# Design review: a nanobody against an Omnitrophota acyltransferase domain protein

The surface covered by this nanobody consisted largely of loops and nearby helical residues, with many charged side chains among them. It belonged to a phospholipid/glycerol acyltransferase domain-containing protein from unclassified Candidatus Omnitrophota, and the sequence used may be one domain of that protein. All structures and shifts in binding described here were computed, not measured.

Target sequence: MLYEILKPVAVLLVKLLFRIEIKGKEKIPQKGGFILASNHLSYLDPIILGVASPQKLYFLAKKELFTNKLFASLVKRLGAIPLKREKTEVSTFKTAIKILREDKPLVIFPQGKRSYQINELKKGVGFLFKKTEVPIIVAKIRGSEKVLPPGKKFIRLGKIKIKFASLKGVKKEEEIETICSKLSHQLKSL

Starting nanobody: QVQLVESGGGLVQAGGSLRLSCAASGFTSFTPNTYWYRQAPGKEREWVAAINKFDGKAEYADSVKGRFTISRDNAKNTVYLQMNSLKPEDTAVYYCYVLKFYEYWGQGTQVTVSA

The two are predicted to dock like this:
């Protein structure tokens, strides 16, 4: 209910303020769980992805984001899922697998943090792909770093572009490192 | 290699029933969630029902809730859509859909509901 009300408002605001340009939206499955692997340049990126996606997207977020009960309730309804206080690789993967097996699309930022550099991808996307057998959709966001740069608190006007594509040439038989290399390459080329 | 084959469509009068089948083959160890979609002439394809492999939970579009029932026979790797109390607005081509590594669609089966 709250998501269905807030999304049209967010779509309007993002279109008016940022003149969002979306390419490849048809590559996003209408139903079912998938991994949305995106670069990450701004605190706004989850919102931008959510506006662009036809499905509600889910995100793993630091436990600290959920300390205020009112704010925590809001972000949980928008798809944010709290990580445990002591983030371990095993605990994070178990949560991600559960989300994907519940037919929920999961956003993953393979770099693990906001960065202009895509060279340091975590192997977690490849593991999740092999374990859950869901598709990988690649998203490239441009311009969000100009609108809300890391470490800044004021939103600026600017144009945001986003491209979606299916991850090319991956099969479950491939090694995790190969899958992650193909993801890194496709993120750079989009 | 992966195939989805729908069957069971046909012509039926309003208020009648049909049972659609989706036989899946070519999937290996993990049977994915299965969805039914439909597309009426001149309209976009719309979701109708889904069944979750892990917990067997069924979900339905509001337009078919209470009239349609989705079920699965794991031994036959087949998913069914029981359609009751059919209305003329249910007239469409019905598609079976599976999302695993890729999107897979069946060829579709025509359902026509006459007044």

Residues are numbered sequentially along each chain, without an antibody numbering scheme. Each mutant was made from the current lead, initially the starting nanobody, and compared with it.

## 1. F54L

With F54L engineered into CDR2, the target was predicted to find the binder a looser partner. The phenylalanine had packed against target R101. The mutant could not be placed with confidence, so the leucine's contacts were unknown. A flat ring may have covered the arginine better than a smaller, branched side chain could.

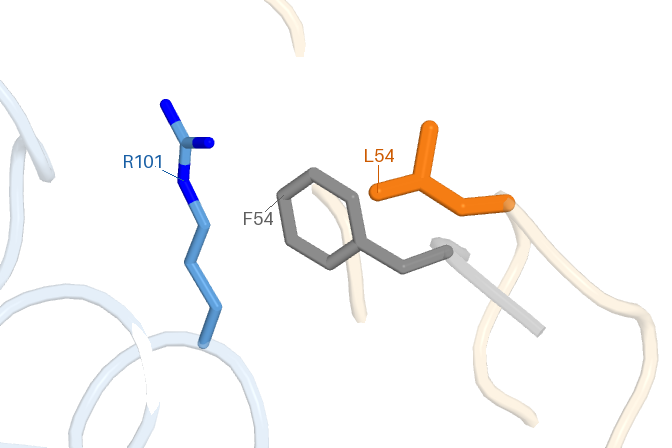
F54L laid onto the earlier design's pose near target R101, with the old side chain gray, the new one orange and target residues blue. Each close-up shows one of several predicted models, with close polar atoms joined by dashes; the discussion ignores those that don't recur across predictions.

## 2. F101L

The computed expectation was that F101L, in CDR3, weakened binding. Binder F101 had rested against target F129, E133 and K172, while its backbone hydrogen-bonded to that of E133. No reliable pose emerged for the mutant. Leucine kept the hydrophobic character, which suggested that the ring's size or shape also mattered.

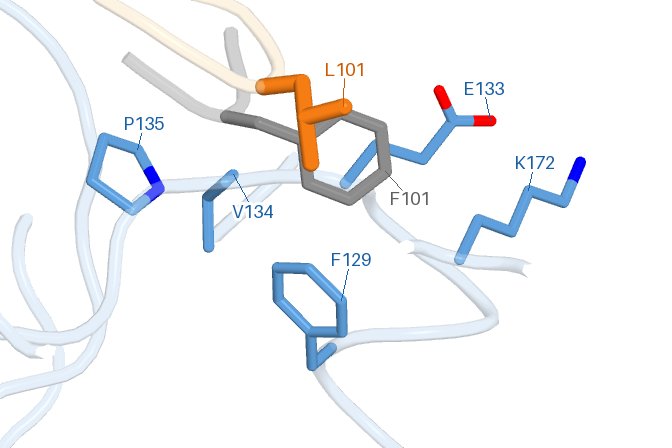
F101L beside target F129, E133, V134, P135 and K172.

## 3. K100I

For K100I, also in CDR3, the predicted call was reduced binding. The lysine had lain along target E133 and formed a salt bridge with it. The mutant's placement was uncertain, but isoleucine, shorter and wholly nonpolar, plausibly offered little to this charged part of the surface.

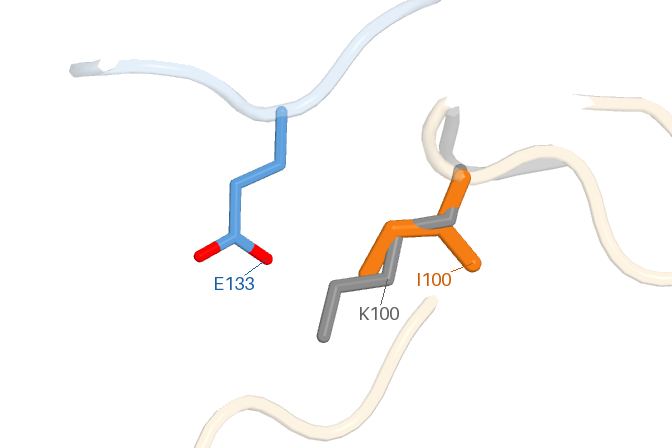
K100I beside target E133.

## 4. Y97F

Y97F, at the base of CDR3, made the binder a looser partner in the prediction. The tyrosine had only grazed target P29 and K31, and the mutant yielded no dependable pose. Such marginal contacts did not explain the cost of removing the hydroxyl.

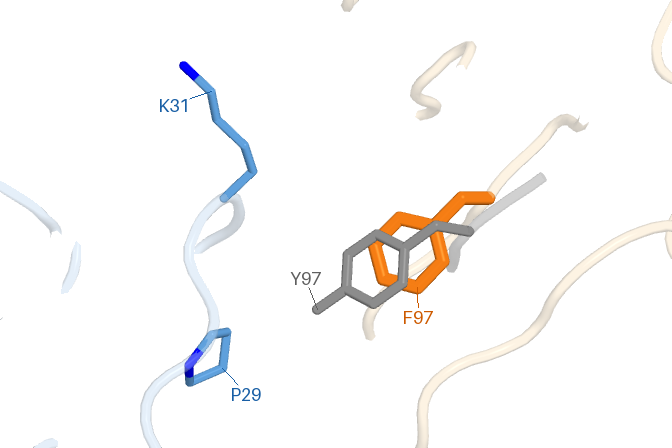
Y97F near target P29 and K31.

## 5. N52D

N52D, in CDR2, was expected to weaken binding. The asparagine had hydrogen-bonded to the backbone of target R101, and how the mutant bound was left unresolved. Aspartate lacks the amide's hydrogen-bond donor, and its negative charge may have been unwelcome near the acidic target residues E102 and D103.

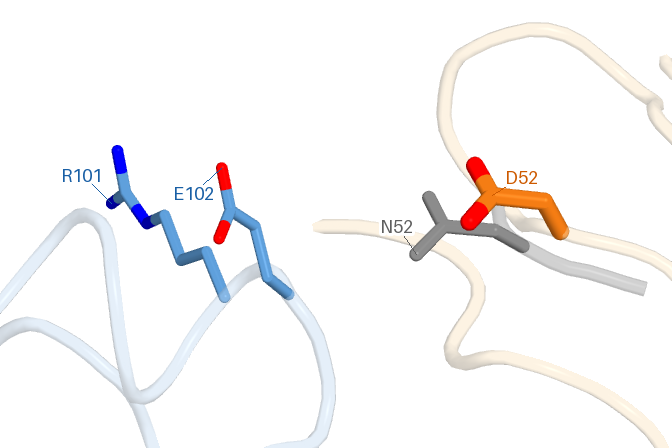
N52D near target R101 and E102.

## 6. T28V

The prediction for T28V, in CDR1, was reduced binding. The threonine had made only glancing contact with target K172, and the mutant had no trustworthy placement. Valine is almost the same shape, with a methyl in place of the hydroxyl. The contacts gave no clear reason for the loss.

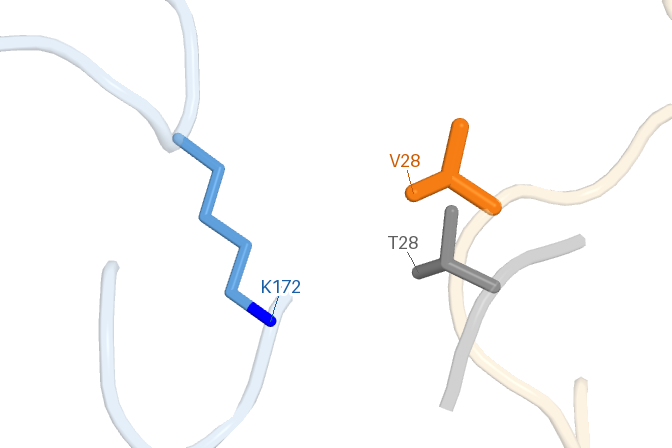
T28V near target K172.

## 7. F101H

With F101H built in, the target was modelled as holding the binder more loosely. Histidine retained a flat ring where phenylalanine had met target F129, E133 and K172, but a smaller and more polar one. The pose was again uncertain. Together with the leucine result, this suggested that the site preferred a ring both large and nonpolar.

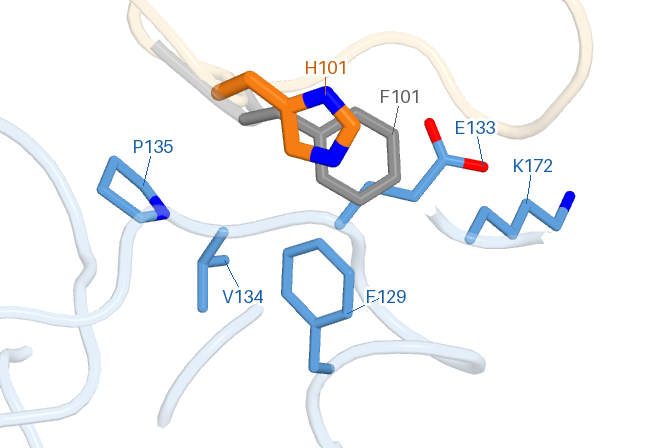
F101H beside target F129, E133, V134, P135 and K172.

## 8. F101G

The modelling suggested that F101G weakened binding. Glycine removed the whole side chain that had packed against target F129, E133 and K172, and it may also have made CDR3 more flexible. Without a credible pose, the two effects could not be separated.

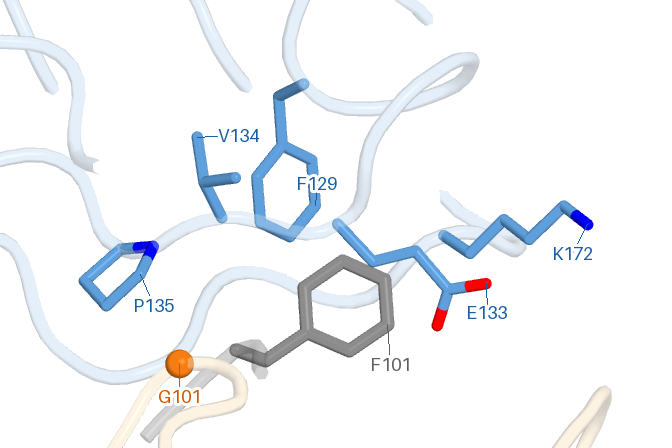
F101G beside target F129, E133, V134, P135 and K172.

## 9. L99I

L99I, in CDR3, drew a prediction of reduced binding. The leucine had nestled against target P29, G32 and P135, whereas the mutant could not be positioned reliably. Isoleucine has the same size but branches next to the backbone, which may have fitted poorly against these target loops.

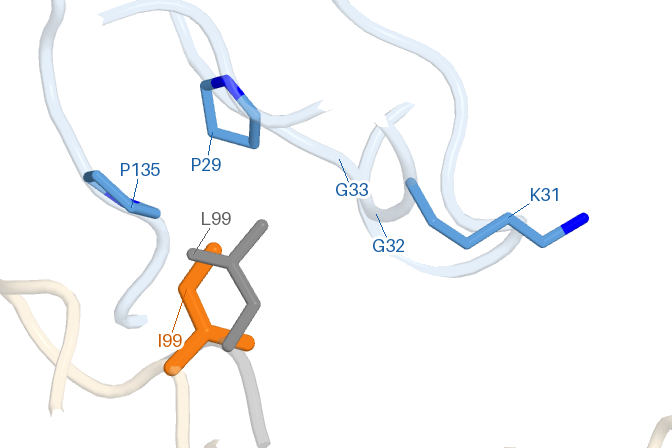
L99I among target P29, K31, G32, G33 and P135.

## 10. Y35R

Engineering Y35R into CDR1 was predicted to give the target a looser partner. The tyrosine had packed on target K31 and hydrogen-bonded to D103 and the backbone of G32. Arginine could in principle pair with D103, but no convincing pose supported that. Losing the rigid ring and bringing positive charge near K31 were both plausible costs. The starting nanobody remained the current lead.

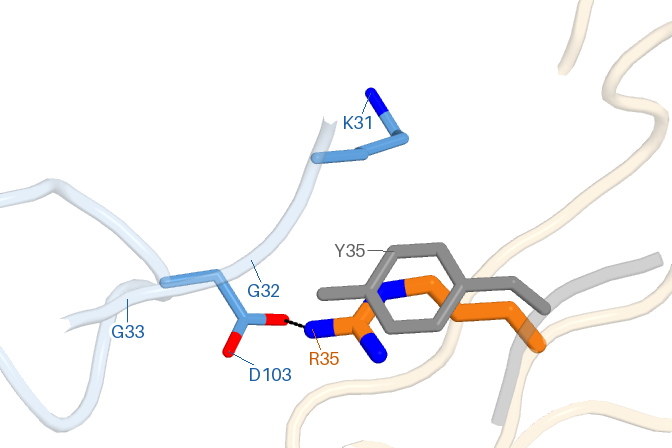
Y35R near target K31, G32, G33 and D103.

## 11. N52R

N52R was expected to strengthen binding greatly. The asparagine's hydrogen bond to the backbone of target R101 gave way to one from arginine to the backbone of E102, and the longer side chain packed against target E102 and D103. Its reach and positive charge probably suited this acidic pair, consistent with the aspartate result, although no salt bridge was modelled.

Elsewhere, binder R45 and W47 gained backbone hydrogen bonds to target Q30, and binder Y35 traded its hydrogen bond to target G32 for packing against it. This mutant became the current lead.

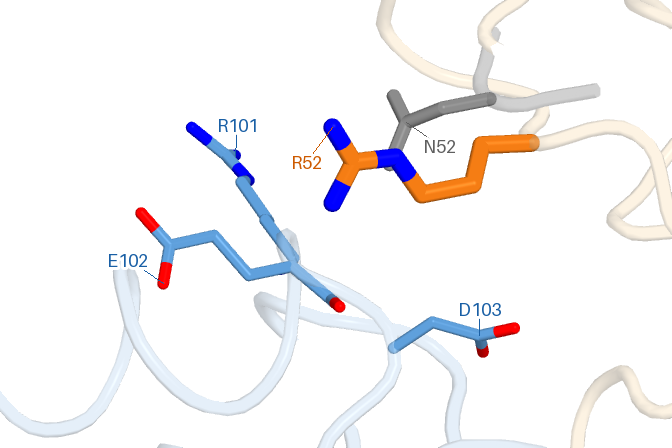
N52R beside target R101, E102 and D103.

## 12. Y35K

For Y35K, made on the lead carrying N52R, the predicted call was sharply reduced binding. Here the tyrosine had packed against target K31, G32 and D103 and hydrogen-bonded to D103. The lysine mutant had no well-defined pose. As with arginine, a flexible, positive side chain seemed a poor substitute for a ring that combined packing with a polar tip.

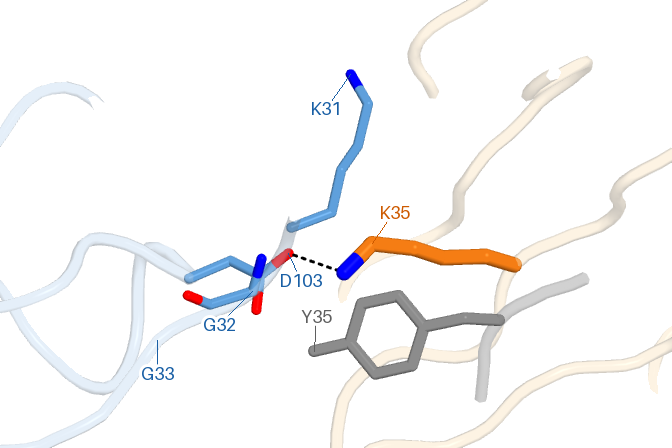
Y35K near target K31, G32, G33 and D103.

## 13. K100Y

With K100Y added, the target was predicted to find the binder a tighter partner. Tyrosine gave up the salt bridge to target E133 but still packed against that residue, and it gained a hydrogen bond to target K172. Binder W47 lost its backbone hydrogen bond to target Q30.

The salt bridge was evidently dispensable. What lysine and tyrosine shared, and isoleucine lacked, was a long side chain with a polar end. The current lead now carried N52R and K100Y.

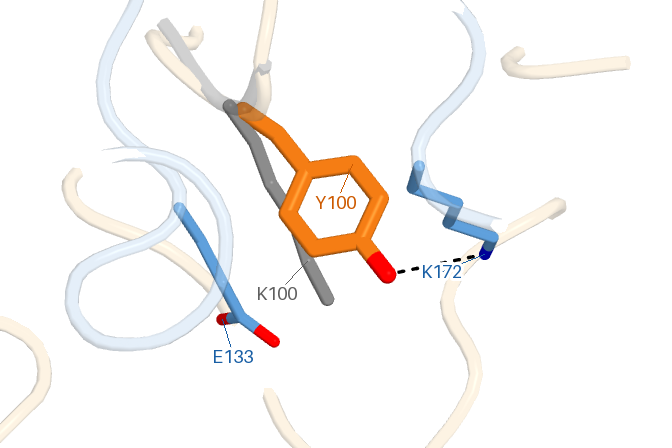
K100Y beside target E133 and K172.

## 14. E103Q

The computed verdict was that E103Q, in CDR3, strengthened binding. The binder's glutamate had only brushed target P135. Glutamine instead hydrogen-bonded to the backbone of target K27 and packed against P29. A neutral amide can donate a hydrogen bond to a backbone carbonyl, which a carboxylate cannot, and this may account for the gain. The change joined N52R and K100Y in the current lead.

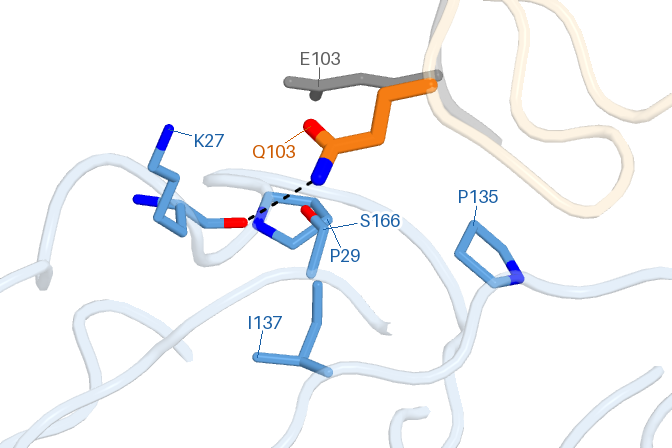
E103Q near target K27, P29, P135, I137 and S166.

## 15. F101G

F101G, this time made on the current lead with its three changes, was predicted to reduce binding severely. Glycine kept the backbone hydrogen bond to target E133 but lost the packing against F129, E133 and K172.

Its neighbors rearranged too. Binder Y100 switched its hydrogen bond from target K172 to E133, while binder Y102 lost its bond to the backbone of target V170 and packed on S166. Since the backbone link at position 101 survived, the loss pointed to the ring itself, both as a contact and perhaps as a brace for the loop.

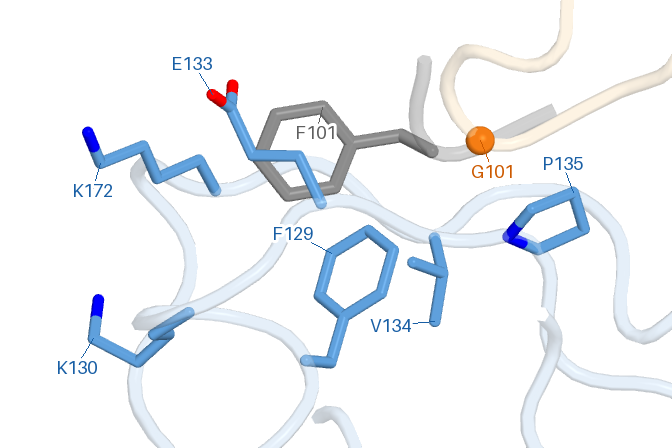
F101G beside target F129, K130, E133, V134, P135 and K172.

## 16. L99N

With L99N engineered in, the target was predicted to find the binder an essentially unchanged partner. Leucine had packed against target G32 and P135 in this lead. Asparagine kept the P135 contact and hydrogen-bonded to the backbone of target G33.

Binder Y37 and W47 gained hydrogen bonds with target Q30, and binder Y97 packed on target P29. Meanwhile, binder Y100 lost its bond to target K172 and binder Q103 its packing on P29. These gains and losses apparently balanced. Asparagine branches at the same point as leucine, unlike isoleucine, so shape may have mattered more than hydrophobicity. The lead kept L99.

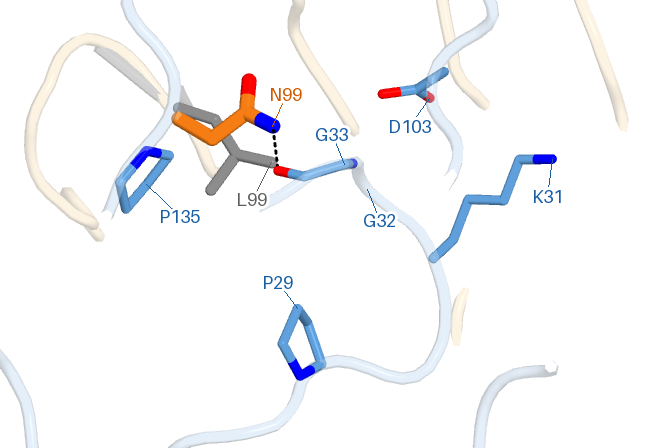
L99N among target P29, K31, G32, G33, D103 and P135.

## 17. Y102F

Y102F, in CDR3, was expected to leave binding about the same. The tyrosine had hydrogen-bonded to the backbone of target V170, whereas phenylalanine only skimmed target F129, P135, V170, K171 and K172. Binder Y100 also lost its bond to K172. Neither hydrogen bond seemed to contribute much on balance, perhaps because water could satisfy the same groups. The lead kept Y102.

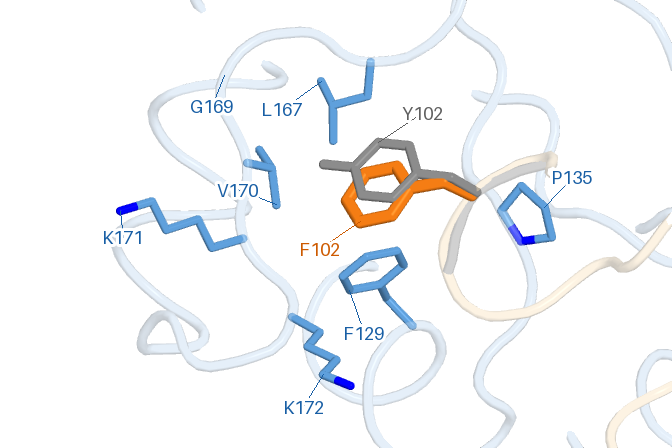
Y102F near target F129, P135, L167, G169, V170, K171 and K172.

## The final design

The best design combined N52R, K100Y and E103Q. It was predicted to bind far better than the starting nanobody, and its interface was modelled with confidence.

Final nanobody: QVQLVESGGGLVQAGGSLRLSCAASGFTSFTPNTYWYRQAPGKEREWVAAIRKFDGKAEYADSVKGRFTISRDNAKNTVYLQMNSLKPEDTAVYYCYVLYFYQYWGQGTQVTVSA

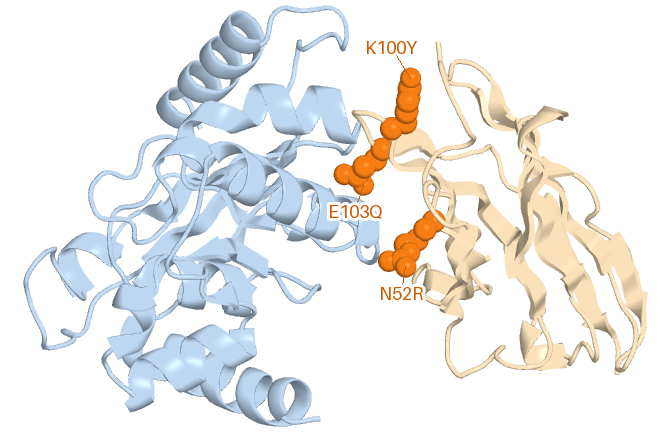
The whole final complex, with the target pale blue, the binder pale orange and the side chains that differ from the start shown as orange spheres.

## What this target wants from a binder

The predictions favored a long, positive side chain at binder position 52, lying against target E102 and D103, and arginine there gave the largest gain. They also favored keeping two aromatic anchors: binder Y35 against target K31, G32 and D103, and binder F101 against target F129, E133 and K172. Binder F54, on target R101, fared better than leucine.

Elsewhere in CDR3, the preferred residues were tyrosine at 100, spanning target E133 and K172, and glutamine at 103, reaching the backbone of target K27. Position 99 accepted leucine or asparagine, and position 102 either tyrosine or phenylalanine. The final model also had salt bridges from binder K53 to target E133 and from binder E59 to target K31, though E59 sat close to the like-charged target D103. Neither binder position was tested.

The predictions argued against smaller side chains at binder position 101, basic ones at 35, aspartate at 52 and isoleucine at 99 or 100. They also disfavored removing the hydroxyls of binder T28 and Y97, for reasons the contacts left unexplained. Apart from glycine at 101, these warnings rested on mutants with uncertain poses, so the structural reasons offered for them remained tentative.